Student: A phenylalanine on a strand sits amid the site on our target, a kinase from Acinetobacter. The binder is a nanobody.

Target sequence: MNFHINPDHYLQTAQGRIFSEASNRLAWQKCYADLQHYLSSSSAIRCIYLLVGAQGSGKTSWVKHKMQVQTDCIFFDAILVKKSERMPILQYAQQFDIPCVAVCLMTPLQQCLERNRQRPTDEIVNTAALRNVYHAYEQPTLDEGFTDILFITPELNVQ

Starting nanobody: EVQLVESGGGLVQAGGSLRLFCAASGFTSEIALTAWLRQAPGKRREWVAYIHFLGRTGYADSVRDRFTISRDNAKNTVSLQMNSLKPEDTAIYFCAAQDAGEVFSLSNPDSYSHWGQGTQVTVSS

The predicted pose of the binder on its target:
Amino acid sequence: MNFHINPDHYLQTAQGRIFSEASNRLAWQKCYADLQHYLSSSSAIRCIYLLVGAQGSGKTSWVKHKMQVQTDCIFFDAILVKKSERMPILQYAQQFDIPCVAVCLMTPLQQCLERNRQRPTDEIVNTAALRNVYHAYEQPTLDEGFTDILFITPELNVQ
Amino acid sequence: EVQLVESGGGLVQAGGSLRLFCAASGFTSEIALTAWLRQAPGKRREWVAYIHFLGRTGYADSVRDRFTISRDNAKNTVSLQMNSLKPEDTAIYFCAAQDAGEVFSLSNPDSYSHWGQGTQVTVSS
């Protein structure tokens, strides 16, 4: 059984997706609660994949594809571009002796911006915020506690 | 066929500096990322730094703030400036490249598309 953790799962309303500091904080709290629940309630979890990349980089598409060819994994699909954002997840994994793999989406900024413009209107992220996330990227390292780091490099001449 | 040739290795005293160069030739237009890796005696090859063709860079924690990777597109050359060198930086340094559209693993050297021959860096105490 695979588990997909994404704060966006907790931000949807009948009127569309919401973007507030309070709703975002609650969504993240729920994501950490889901992580703890899956790790404590399932002895079959083999690995946690942490998706690292800006909005529009292709994180969720990669997760959906990978879940078709993998089993018994947790996919933490969120904005995890800073080491401080990744650290709590790695600490939980260490408590359960579960390996973590960083998945780095190397999508060019312009492609991220284009994909963002093509989102439903209530899901479009402010371009300045997207640029800030993109440039705040801190390369995952094995010293953080990852057992591996994967790089997803897009085709250069295809958008 | 891409060929990578490293240069600039040598012997240096602790606290000193070296600059490594990786010259690329052949069909280099498909290279999305160039990296430096190193292998110390008795240890696994480890990633040191990368530069993406769009200029994004990354560094291993052990070398951050001491090493700087840069690229000269006119010369098809990637360089690694290594400052404040320590004896534990002693290793064979390899240039490697990854083609666009492929997935590669940082911890698995076999996932890189192209490799140089390596250049020795020795830091004396």

How do they meet?

Tutor: The binder's CDR3 pairs backbone to backbone with the strand carrying target Phe151, while CDR2 covers neighboring residues. All structures and binding effects here are computed, not measured. Numbering is sequential along each chain, not by an antibody scheme. Each variant changes the binder and is compared with the reference, the best design so far.

Student: What does Gly101Tyr do in CDR3?

Tutor: It is predicted to bind worse. Glycine makes backbone hydrogen bonds with target Thr153 and Pro154, whereas the variant has no reliable placement. A bulky ring may not fit so close an approach.

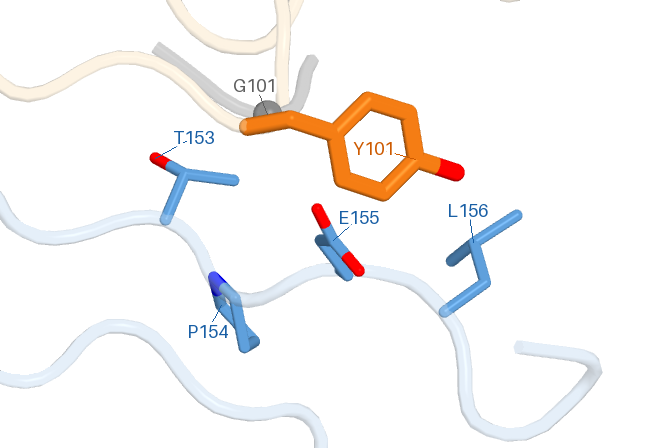
Gly101Tyr near target Thr153, Pro154, Glu155 and Leu156, with the old side chain gray, the new one orange and the target blue. Throughout, dashed lines are the polar contacts of just the one model drawn; the text counts only contacts that most of the models share.

Student: And Asp99Ser+Leu106Pro, in the same loop?

Tutor: The pair is predicted to be harmless, but no better, so the reference stays. Neither residue at 99 has a steady target contact. Proline keeps leucine's packing against target Phe151 but loses the packing and backbone hydrogen bond with Ile149, consistent with its missing amide hydrogen.

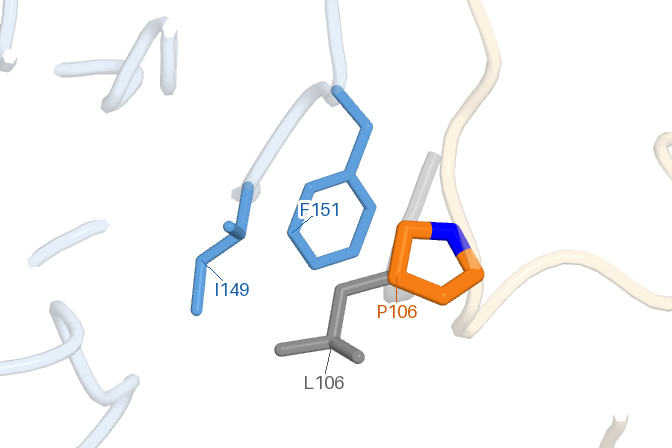
Leu106Pro beside target Ile149 and Phe151.

Student: What about Asp99Thr+Glu102Ser?

Tutor: This variant is predicted to bind better and becomes the reference. Glu102 only grazes the target, whereas Ser102 hydrogen-bonds through its backbone to target Thr153, taking over a pairing from binder Gly101. Thr99 brushes the same threonine, and binder Phe53 and Leu54 gain contact with target Met106. Shedding two negative charges may help CDR3 settle, but neither change can be credited alone.

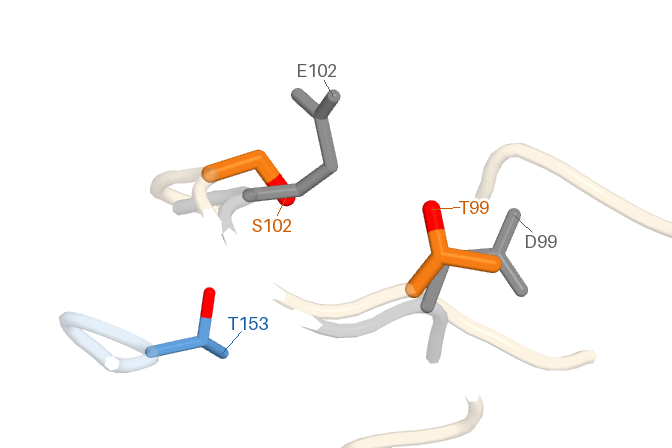
Asp99Thr+Glu102Ser with target Thr153.

Student: How does Ser102Tyr compare?

Tutor: Predicted binding is about the same, so serine stays. Both residues make the same backbone hydrogen bonds with target Thr153, suggesting that the main chain does the work here.

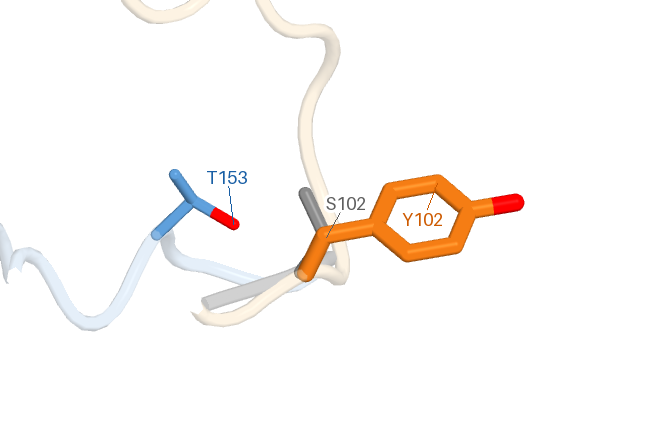
Ser102Tyr beside target Thr153.

Student: What happens with Leu54Tyr in CDR2?

Tutor: It is expected to reduce affinity sharply. Leucine rests against target Met106 and Pro108, a good nonpolar match. With tyrosine, no dependable complex emerges, perhaps because the longer, rigid side chain crowds that patch.

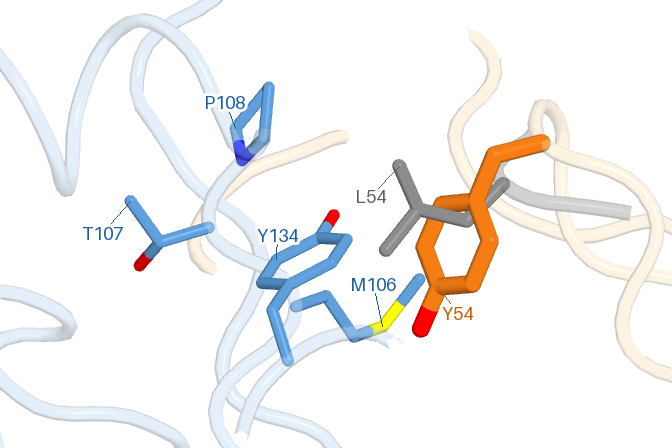
Leu54Tyr laid onto the reference pose, with target Met106, Thr107, Pro108 and Tyr134.

Student: And His52Asn+Arg56Tyr, also in CDR2?

Tutor: That variant is a poorer predicted binder. Position 52 still touches target Met106, and position 56 still lies against target Tyr137. The contacts therefore do not explain the decline, and either change could be responsible.

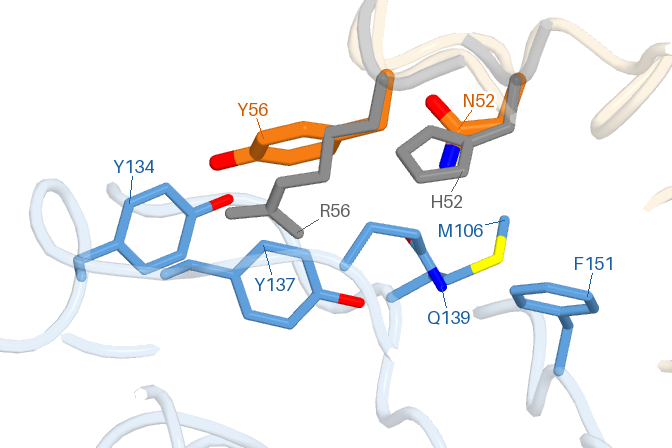
His52Asn+Arg56Tyr among target Met106, Tyr134, Tyr137, Gln139 and Phe151.

Student: What does Ile31Thr+Tyr50Gln do?

Tutor: It is predicted to be very harmful. In the reference, Ile31 of CDR1 merely skims target Leu156, while Tyr50 of CDR2 hydrogen-bonds to target Gln139 and packs against both it and Phe151. The variant cannot be placed with confidence. Losing the aromatic ring is a plausible cause, though that change is not isolated.

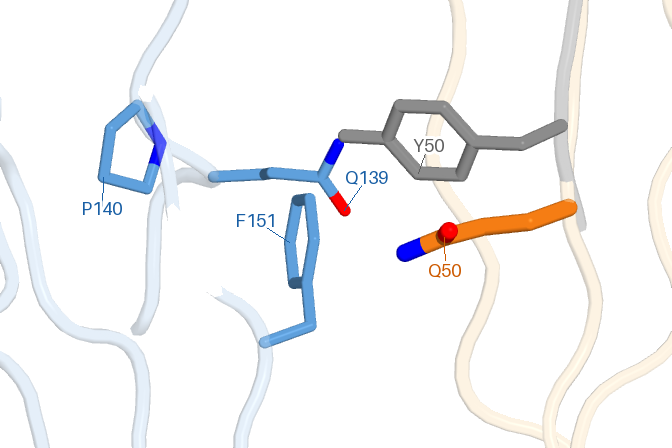
Tyr50Gln near target Gln139, Pro140 and Phe151.

Student: How about Leu106Lys in CDR3?

Tutor: It is predicted to bind far worse. Leucine covers target Ile149 and Phe151 and pairs with the Ile149 backbone, while the lysine variant finds no convincing position. Burying a charge against those hydrophobic residues is probably costly.

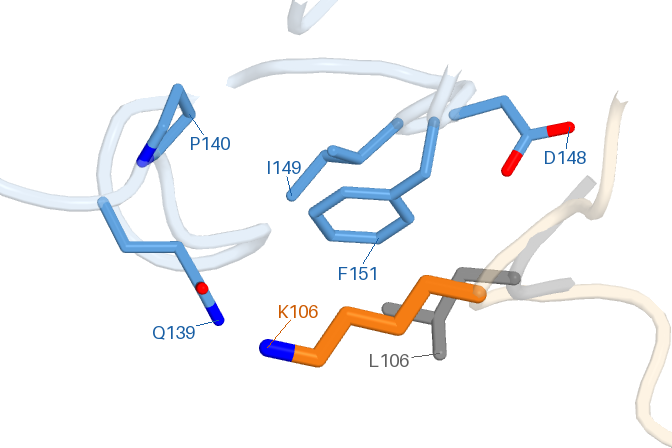
Leu106Lys with target Gln139, Pro140, Asp148, Ile149 and Phe151.

Student: And Leu54Tyr+Gly101Asp?

Tutor: This is a much poorer predicted binder. Leucine's packing on target Met106 and Pro108 and glycine's backbone bonds to target Thr153 and Pro154 give way to an uncertain arrangement. Leu54Tyr is already very harmful alone in the predictions, so the aspartate's share is unknown.

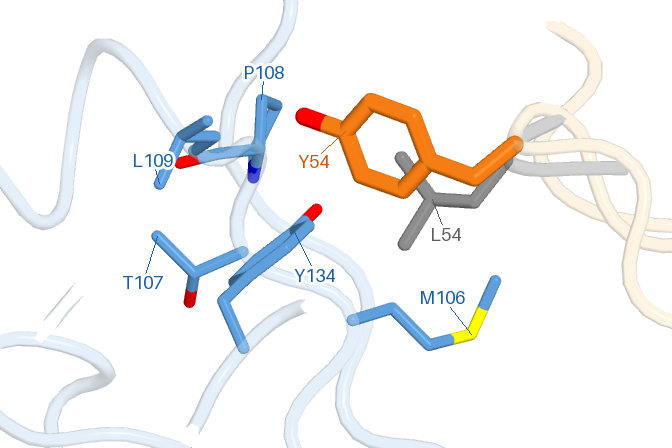
Leu54Tyr overlaid on the reference pose, near target Met106, Thr107, Pro108, Leu109 and Tyr134.

Student: What comes of Ser107Val in CDR3?

Tutor: It is expected to enhance affinity and is carried forward. Valine gives up serine's side-chain hydrogen bond to target Asp148, keeps the backbone one, and packs against target Leu142 and Asp148. The added nonpolar contact plausibly outweighs the lost bond. Binder framework residue Trp47 also reaches Leu142, although it does so with Ser102Tyr too, without predicted benefit.

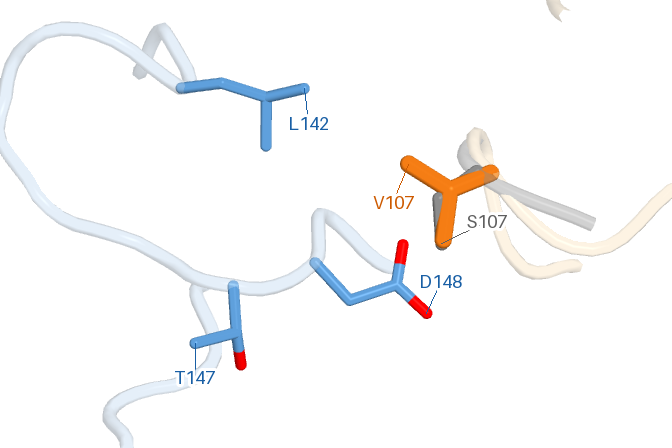
Ser107Val beside target Leu142, Thr147 and Asp148.

Student: What about Ala100Gly?

Tutor: Expected affinity is essentially unchanged, and the reference keeps alanine. Alanine leans on target Leu156, whereas glycine only brushes the stretch from Thr153 to Leu156. The methyl group seems to contribute little.

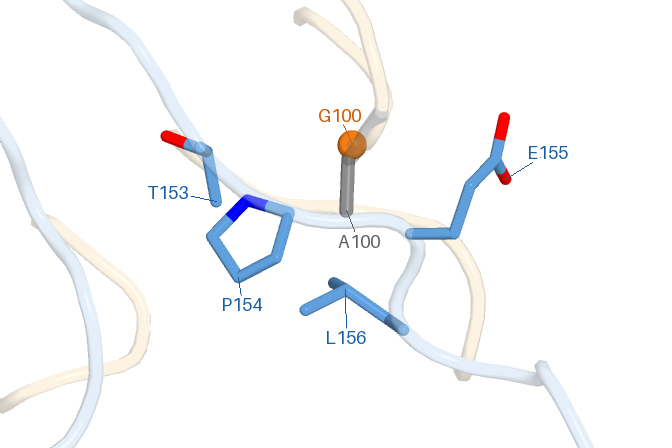
Ala100Gly along target Thr153, Pro154, Glu155 and Leu156.

Student: And Gln98Asn?

Tutor: It is predicted to be helpful and joins the reference. Neither residue, near the start of CDR3, touches the target steadily, so contacts offer no explanation. The shorter side chain might influence the loop's shape.

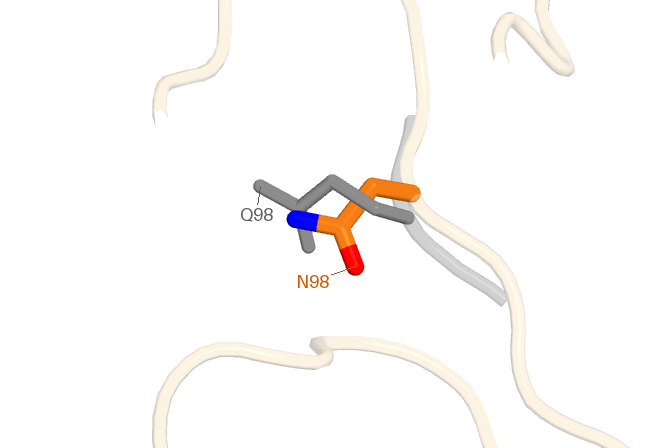
Gln98Asn, with no target residue close enough to draw.

Student: How does Ala100Gly+Ser102Gly fare?

Tutor: It is a better predicted binder, and both changes are kept. Position 100 trades packing on target Glu155 and Leu156 for light touches, Gly102 preserves the backbone bonds to target Thr153, and binder Leu54 loses contact with target Pro108. None of that explains a gain, though glycines may let the loop pair with less strain. Ala100Gly alone looks neutral in an earlier reference, which points to Ser102Gly or the combination.

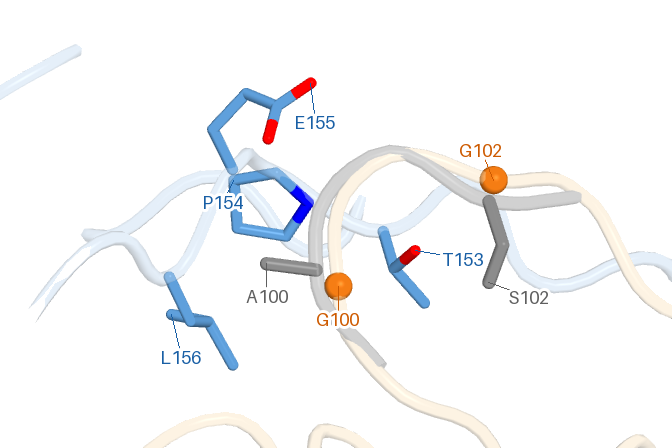
Ala100Gly+Ser102Gly with target Thr153, Pro154, Glu155 and Leu156.

Student: What does His52Trp+Ser105Met do?

Tutor: The pair is expected to reduce affinity greatly. Tryptophan still touches target Met106, but binder Phe53 and Leu54 lose that contact, and Phe53 also leaves target Pro108. In CDR3, methionine replaces serine's hydrogen bond to target Asp148 with packing on Asp148 and Leu150. The large ring may displace its neighbors, the lost bond may matter, or both.

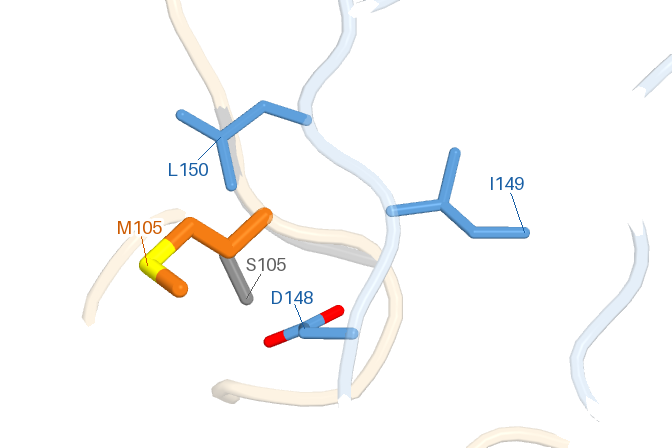
Ser105Met beside target Asp148, Ile149 and Leu150.

Student: And His52Thr?

Tutor: It is predicted to bind better and becomes the reference. Threonine packs against target Met106 just as histidine does, so the reason is unclear. Its compact, branched shape may suit that nonpolar neighbor. Smallness alone may not suffice, since asparagine here belongs to a poorer variant, albeit alongside another change.

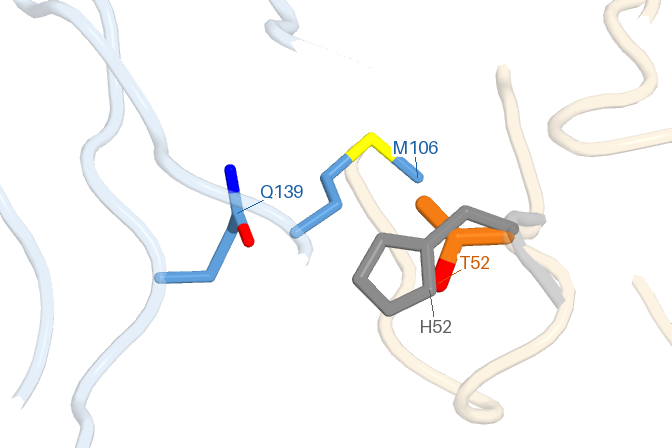
His52Thr near target Met106 and Gln139.

Student: Which design is best overall?

Tutor: This last one, which is predicted to bind far better than the start and has a confidently modelled interface. It carries His52Thr+Gln98Asn+Asp99Thr+Ala100Gly+Glu102Gly+Ser107Val.

Final sequence: EVQLVESGGGLVQAGGSLRLFCAASGFTSEIALTAWLRQAPGKRREWVAYITFLGRTGYADSVRDRFTISRDNAKNTVSLQMNSLKPEDTAIYFCAANTGGGVFSLVNPDSYSHWGQGTQVTVSS

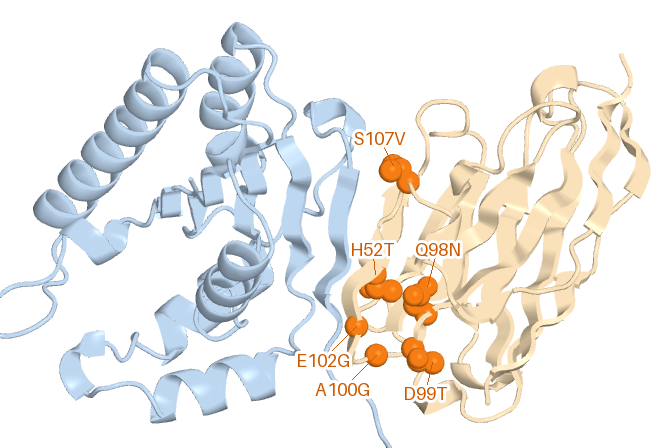
The whole final complex, with the target pale blue, the binder pale orange and side chains that differ from the start as orange spheres.

Student: So what does this target want from a binder?

Tutor: The predictions favor a CDR3 whose backbone, at binder positions 101, 102, 104 and 106, pairs with the target from Ile149 to Pro154. They favor glycine at 101, and glycines together at 100 and 102, preceded by Asn98 and Thr99. Further along, hydrophobic Leu106 covers target Ile149 and Phe151, while polar Ser105 and nonpolar Val107 meet target Asp148.

In CDR2, the favored design places aromatic Tyr50 against target Gln139 and Phe151, with compact Thr52 and hydrophobic Phe53 and Leu54 around target Met106.

The predictions argue against tyrosine at binder positions 54 or 101 and lysine at 106. Glutamine at 50, tryptophan at 52 and methionine at 105 also look risky, though each appears only with a second change.